Nanobody substitutions at a loop and its flanking helices on a phage protein

The binder, a nanobody, covers a loop and the neighbouring helices of its target, a phage protein. The loop presents two phenylalanines and a valine, while the helices mix aliphatic side chains with charged ones, mostly basic. All structures and outcomes here come from computation, not measurement.

Target sequence: MELKDFTEKEQEQINQGLSTAEISDKEAAKKILALVPEEWIKRIPFFVRGHATTKTVERVAKQYPELYAVAKQQGELPDKEREELRVIMTSIFEEKMNKHKIK

Starting nanobody, numbered sequentially rather than by an antibody scheme: EVQLLESGGGEVQPGGSLRLSCAASGFTFDDYDMSWYRQAPGKQREWVSTIDILNLKDYAESVKGRFTISRDNAKNTLYLQMSSLRAEDTAVYYCAKGSPTPQGTPLAYVAYWGQGTLVTVKP

This is the structural model for those sequences.
């Protein structure tokens, strides 16, 4: 694996002697969930919210593994992937709110 | 070992303010929902407020607009800012760590309790 095989951000980290290590699944989930309006998440009762949001992110990780891998990188989501994930997350939350009558 | 140590309770006049703190140790604080509950003499313990791992805040109807929950993940500390205090707010206040798994009720969601701190609102 050559330096050019890494993203621009990863190349800078490598040149500075920093790790390209992934962040935790929990930190990646927080990054992805931040793309959804807070009021939508707050409609889920707090004592089940962690489970529901975890299942939603697991669905994204399985259906869009390349986008999830970008979310696992240190730092902010790049603009393109952030918008793609935002659209995906919005669609999932709209689906769940209609199915479970959460409005 | 999980430890939750509440402080900041005391006596206050009606309309007054207090800030409760809960120092947490023995777990990765950032990874869990944190809550405040309270128990008045002779009453069941009741939920007051929760702040989740996304920093979203939920409040019991009886305290909305008067209480503010917050957390400082760098200091492993949970806070409850109480204002416009009333006689019915007199209770022992408990810091609570949320369960890692979903539960059917607010009380069932508590994995660990603190020892409590007394708040007395004087007549």
């Amino acid at each position: 694996m050559e330096l050019k095989d890494f993203t621009e951000k990863e190349q800078e980290q490598i040149n500075q002697g920093l790790s390209t290590a992934e962040i935790s699944d929990k930190e990646a989930a927080k990054k992805i969930l931040a793309l959804v309006p807070e009021e939508w998440i707050k409609r889920i009762p707090f004592f089940v919210r962690g489970h529901a949001t975890t299942k939603t992110v697991e669905r994204v990780a399985k259906q869009y593994p390349e986008l999830y891998a970008v979310a696992k990188q240190q730092g902010e989501l790049p603009d393109k992937e952030r918008e793609e994930l935002r659209v995906i997350m919005t669609s999932i939350f709209e689906e769940k709110m209609n199915k479970h009558k959460i409005k | 070992e999980v430890q939750l140590l509440e402080s900041g309770g005391g006596e206050v006049q009606p309309g007054g303010s207090l800030r409760l703190s809960c120092a947490a140790s023995g777990f990765t604080f950032d990874d869990y929902d944190m809550s405040w509950y309270r128990q008045a003499p002779g009453k069941q313990r009741e939920w007051v407020s929760t702040i989740d791992i996304l920093n979203l805040k939920d409040y019991a109807e009886s305290v909305k607009g008067r209480f503010t929950i917050s957390r400082d993940n760098a200091k492993n500390t949970l806070y409850l800012q109480m204002s416009s205090l009333r006689a019915e707010d007199t209770a022992v206040y408990y810091c609570a760590k949320g369960s890692p798994t979903p539960q059917g009720t607010p009380l069932a969601y508590v994995a660990y309790w603190g020892q409590g701190t007394l708040v007395t609102v004087k007549p």

The binder's Trp47 and Thr50 lie against target Phe46, its Pro106 and Tyr109 against Phe46 and Phe47, and its Leu54 and Leu56 against the helices. Binder Asp52 and Asp58 form salt bridges with target Arg49, and binder Asp31 forms one with Lys26. Each trial is built on, and compared with, the parent, meaning the best design so far.

Trial 1 makes T105S and Y109N in CDR3 and scores far below the parent. Binder Thr105 only grazes target Phe47, whereas Tyr109 rests against both phenylalanines. The variant cannot be placed reliably, but trading an aromatic ring for a small amide plausibly removes hydrophobic packing.

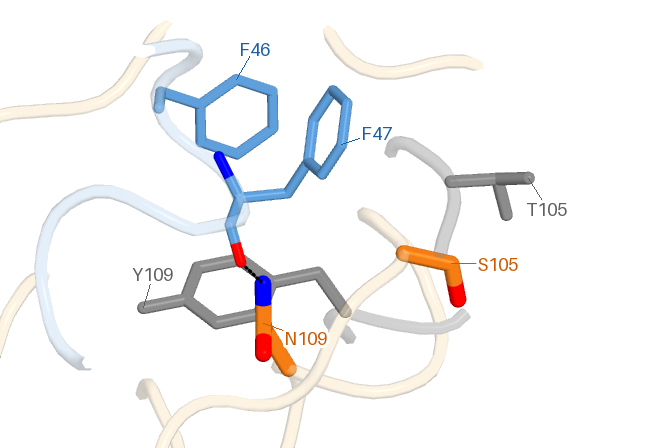
Y109N and T105S near target Phe46 and Phe47, with old side chains gray, new ones orange and target residues blue. In every panel, a dashed line is a polar contact in that particular model; the description keeps to bonds found in a majority of the models.

Trial 2, T105Q with Y109F, is far inferior by the score. Phenylalanine keeps the ring that meets target Phe46 and Phe47, yet no dependable binding geometry emerges. The missing hydroxyl, the longer glutamine or both could be responsible.

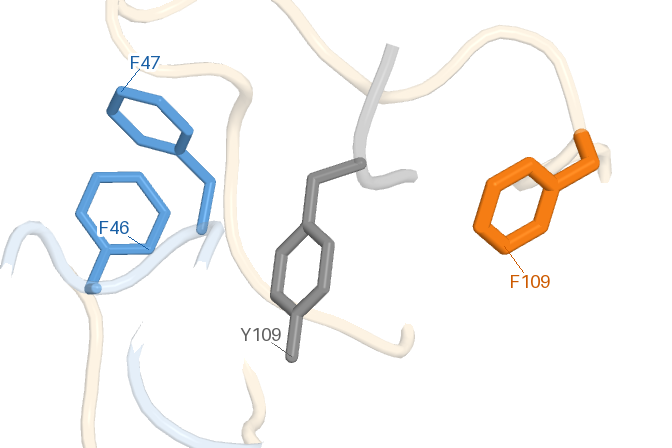
Y109F laid onto the parent's pose beside target Phe46 and Phe47.

Trial 3 pairs L56P in CDR2 with P106A in CDR3 and is predicted to diminish binding greatly. In the parent, Leu56 contacts target Glu38, Ile41 and Lys42, and Pro106 meets both phenylalanines. The variant's placement is uncertain, though both substitutions shrink nonpolar side chains and the new proline may distort CDR2.

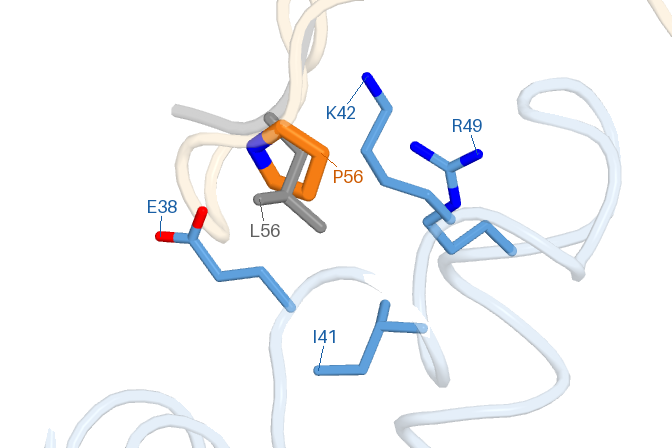
L56P laid onto the parent's pose, with target Glu38, Ile41, Lys42 and Arg49.

Trial 4, with I53T in CDR2 and T101E in CDR3, scores above the parent, and both substitutions carry forward. Binder residue 53 brushes target Lys30 before and after, and residue 101 has no consistent contact in either form. Added polarity and negative charge may suit this basic surface, but the contacts do not explain the gain.

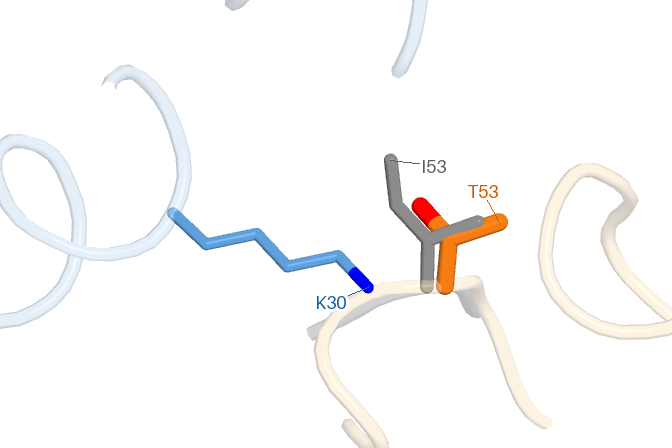
I53T beside target Lys30.

Trial 5 combines L54Y, D58E and G104W, and scores far below the new parent. There, Leu54 sits against target Lys30 and Leu33, Asp58 pairs with Arg49, and Gly104 skims Phe47. All three replacements are larger, so crowding is possible, but the modelled complex is too uncertain to show it.

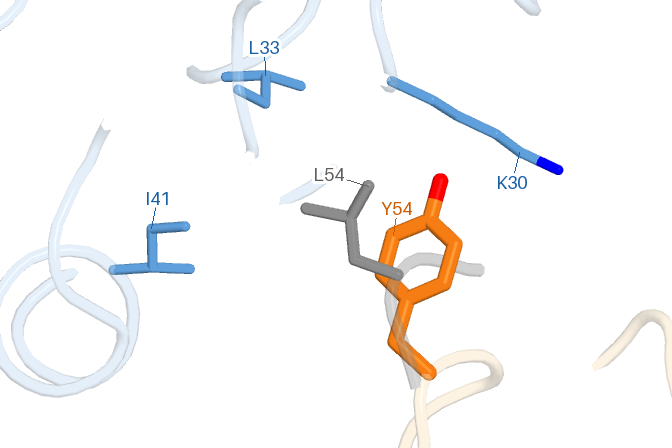
L54Y with target Lys30, Leu33 and Ile41.

In trial 6, D31R, D52E and Y109N are predicted to diminish binding sharply. The parent's Asp31, in CDR1, pairs with target Lys26, which arginine would be expected to repel. The other substitutions lengthen a partner of target Arg49 and take a ring away from the phenylalanines. No reliable structure results, and the three effects cannot be separated.

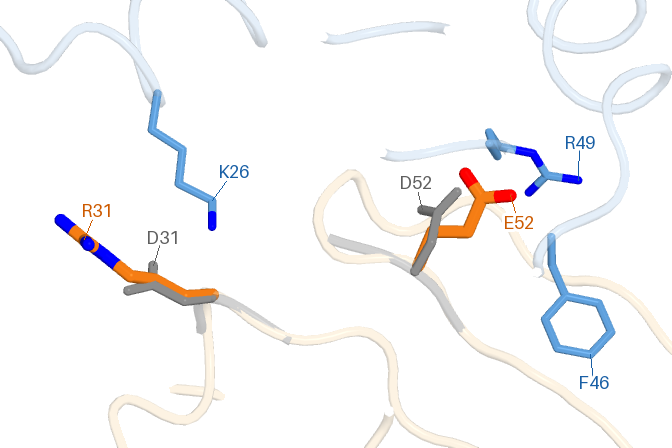
D52E and D31R laid onto the parent's pose, with target Lys26, Phe46 and Arg49.

Trial 7 makes G104P alone and is predicted to boost binding, so it becomes the parent. Glycine and proline both touch target Phe47 only lightly. Since proline restricts the backbone, it may steady CDR3 between the binder's Gln103 and Pro106, which both engage that phenylalanine.

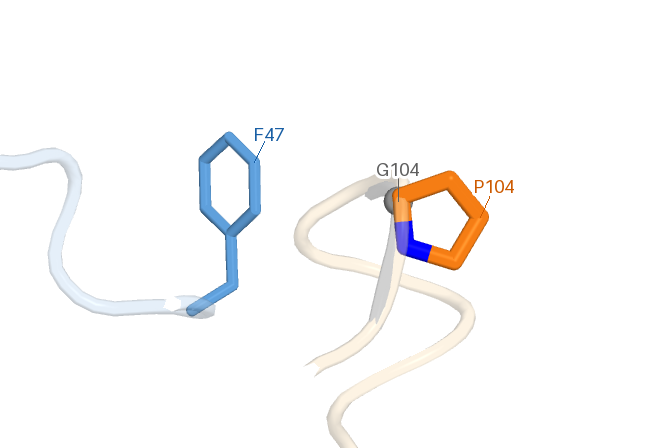
G104P beside target Phe47.

Trial 8 introduces Q103L, T105V and Y109W, and is far inferior by the score. The parent's Gln103 shares a backbone hydrogen bond with target Phe47, Thr105 grazes that residue, and Tyr109 meets both phenylalanines. The variant finds no convincing position, suggesting that extra hydrophobic bulk is not enough to fit this loop.

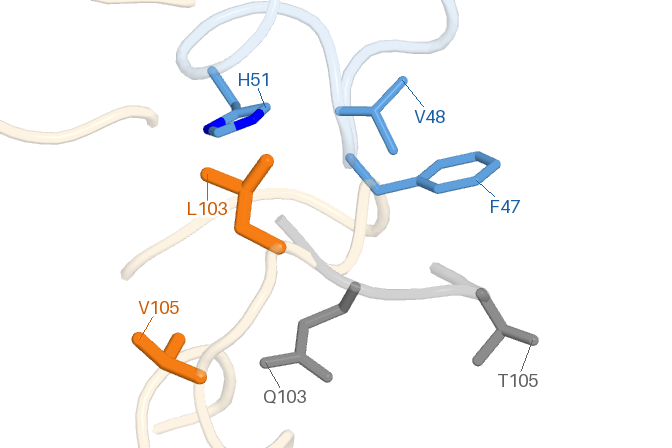
Q103L and T105V laid onto the parent's pose, with target Phe47, Val48 and His51.

Trial 9, Y32S in CDR1 with P100D and T105S in CDR3, is superior by the score, and all three are kept. Binder residues 32 and 100 make no lasting contact before or after, and residue 105 still skims target Phe47, leaving the gain unexplained. Serine's acceptability here points to Y109N as the likelier liability in trial 1, although the parents differ.

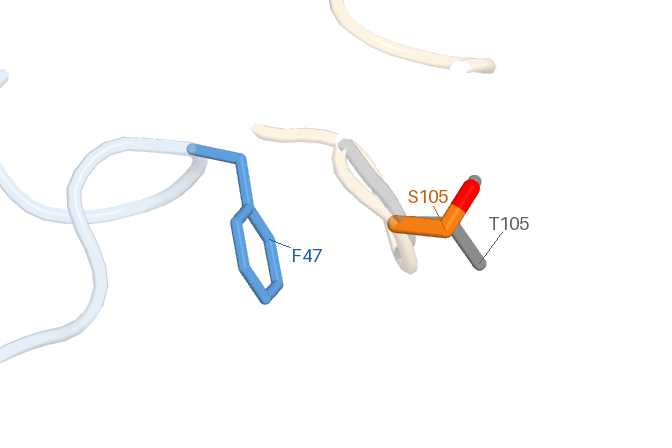
T105S beside target Phe47.

Trial 10 makes T50D, P102S and Y109D and scores far below this parent. Binder Thr50 and Tyr109 both adjoin target Phe46, while Pro102 rests on Val48 and His51. The new contacts cannot be read with confidence, but burying carboxylates beside a phenylalanine is likely to be costly.

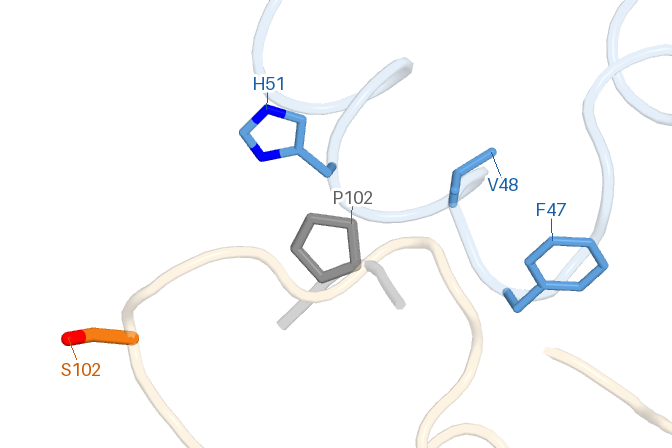
P102S laid onto the parent's pose, with target Phe47, Val48 and His51.

In trial 11, D31Y, K57E and D58Y are predicted to diminish binding greatly. Binder Tyr31 still lies against target Lys26 but forms no salt bridge. Binder Tyr58 gains contact with target Lys42 and Phe46, while its link to Arg49 becomes a hydrogen bond in place of a salt bridge. Binder Glu57 keeps the backbone hydrogen bond to Lys42, and Leu54 loses contact with target Lys30. The added packing apparently fails to repay these losses.

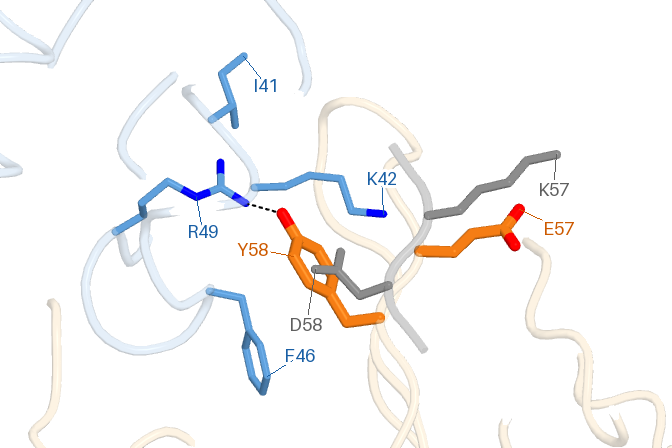
D58Y and K57E with target Ile41, Lys42, Phe46 and Arg49.

Trial 12 combines D33P, Q103S and Y109T and is inferior by the score. Binder Ser103 preserves the backbone hydrogen bond with target Phe47. Binder Thr109 reaches only Phe47, and Pro33 loses the aspartate's faint contact with Phe46, so poorer coverage of target Phe46 is a reasonable explanation.

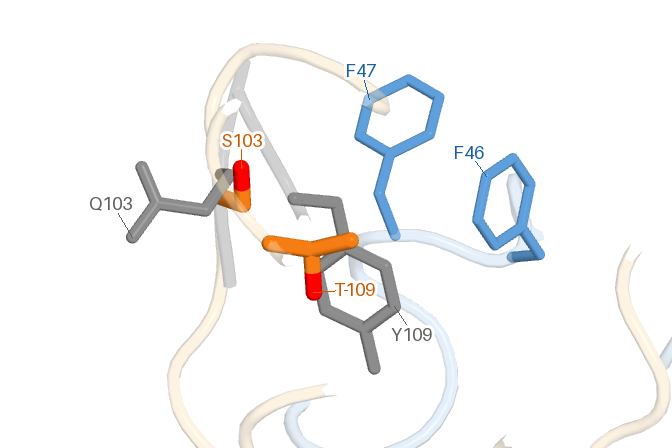
Y109T and Q103S with target Phe46 and Phe47.

Trial 13, Q103Y with S105I, scores far below the parent. Both binder positions border target Phe47, the first through its backbone hydrogen bond and the second only marginally. Larger side chains may disturb this stretch of CDR3, though there is no trustworthy pose to check.

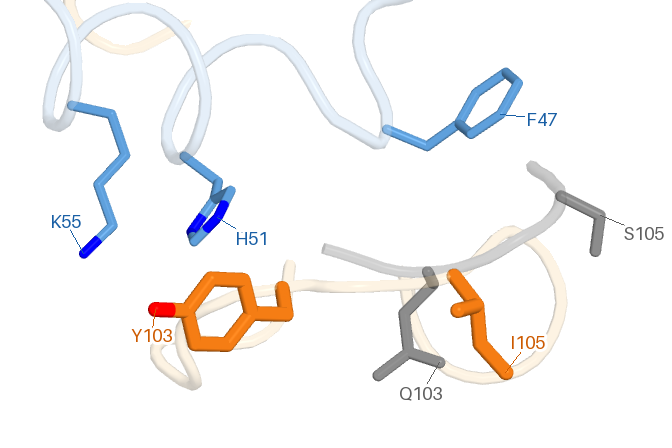
Q103Y and S105I laid onto the parent's pose, with target Phe47, His51 and Lys55.

Trial 14 makes D58E and P102Q and is predicted to diminish binding. Binder Glu58 retains the salt bridge with target Arg49, and Gln102 still meets Val48 and His51. With the partners unchanged, the cost may lie in the greater flexibility of the replacements.

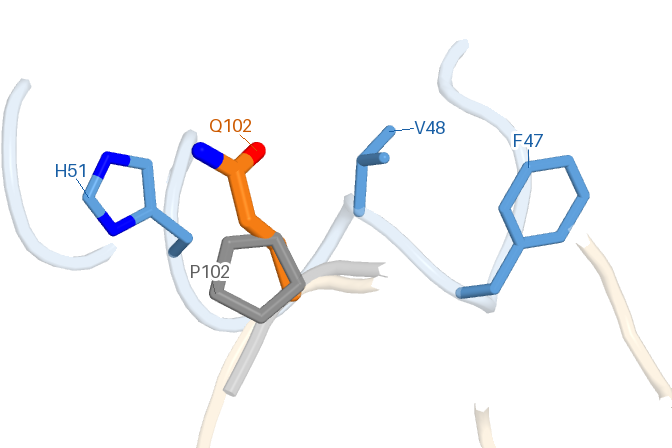
P102Q with target Phe47, Val48 and His51.

Trial 15 brings together D33W, D58Q and Y109L, and the result is far inferior by the score. The substitutions add bulk where binder Asp33 brushes target Phe46, neutralize a partner of target Arg49, and remove the ring facing both phenylalanines. Any of these could matter, and the variant's position remains unresolved.

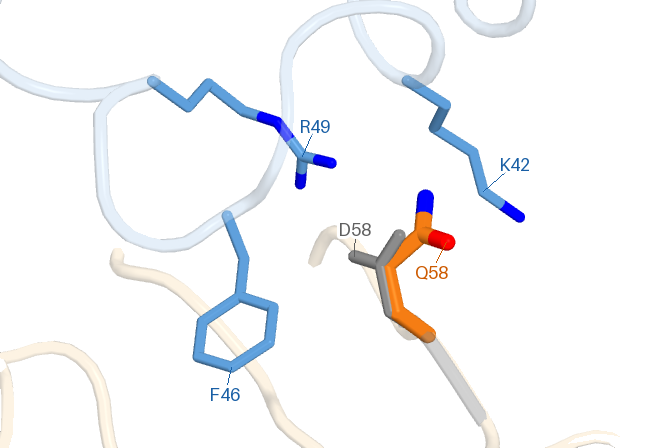
D58Q laid onto the parent's pose, with target Lys42, Phe46 and Arg49.

Trial 16, P104R, scores about level with the parent, which keeps its proline. Arginine likewise only grazes target Phe47. The gain in trial 7 may therefore reflect replacing a flexible glycine more than any special property of proline.

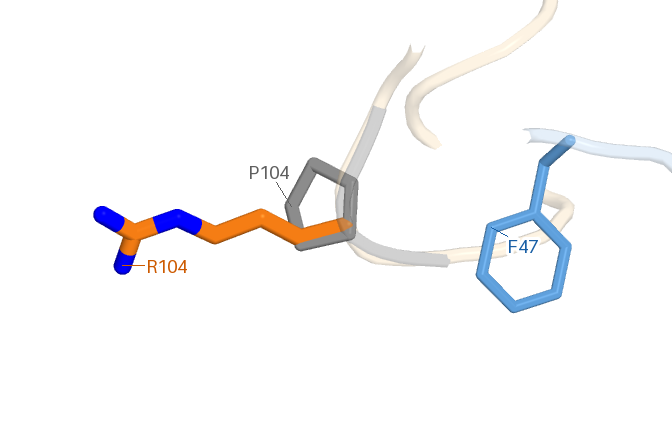
P104R beside target Phe47.

Trial 17 makes S35R in CDR1 and scores far below the parent. Binder Ser35 lies just within reach of target Phe46, and with arginine there the complex cannot be modelled confidently. This single substitution suggests that a long, charged side chain does not fit beside that ring.

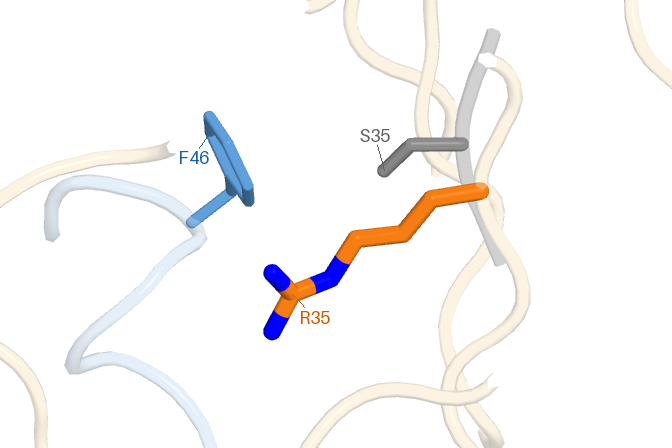
S35R beside target Phe46.

The best design overall comes from trial 9. It carries Y32S, I53T, P100D, T101E, G104P and T105S, and scores far above the start. Its interface is confidently predicted and keeps essentially the starting contacts.

Final sequence: EVQLLESGGGEVQPGGSLRLSCAASGFTFDDSDMSWYRQAPGKQREWVSTIDTLNLKDYAESVKGRFTISRDNAKNTLYLQMSSLRAEDTAVYYCAKGSDEPQPSPLAYVAYWGQGTLVTVKP

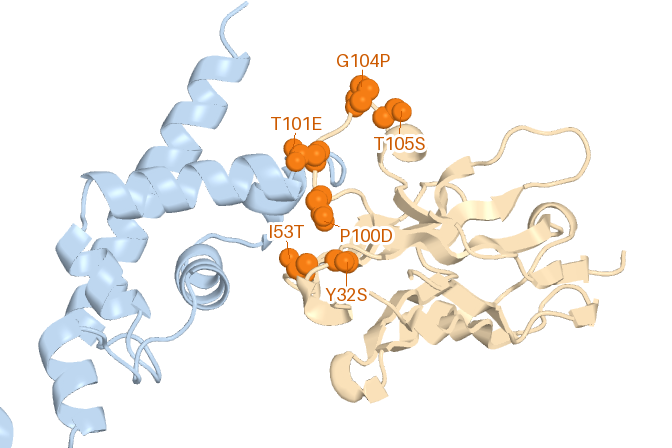
The final complex, with the target pale blue, the binder pale orange and side chains that differ from the start as orange spheres.

The predictions favor a binder that surrounds target Phe46 and Phe47 with the uncharged side chains of Trp47, Thr50, Pro106 and Tyr109, and holds Phe47 through the backbone of residue 103. Binder Pro102 covers target Val48 and His51, aliphatic Leu54 and Leu56 cover the helices, and residue 57 adds a backbone hydrogen bond to Lys42. Short acidic side chains are preferred at binder position 31, facing target Lys26, and at 52 and 58, facing Arg49. These preferences rest on modelled contacts and combined substitutions, so their individual weights are uncertain.

The predicted gains come at the margins of the interface, from proline in place of glycine at binder position 104, where arginine does about as well, and from groups of small polar or acidic substitutions. The predictions disfavor arginine at binder position 35, along with combinations that replace Tyr109, alter the salt-bridging aspartates or put bulky side chains at 103 and 105.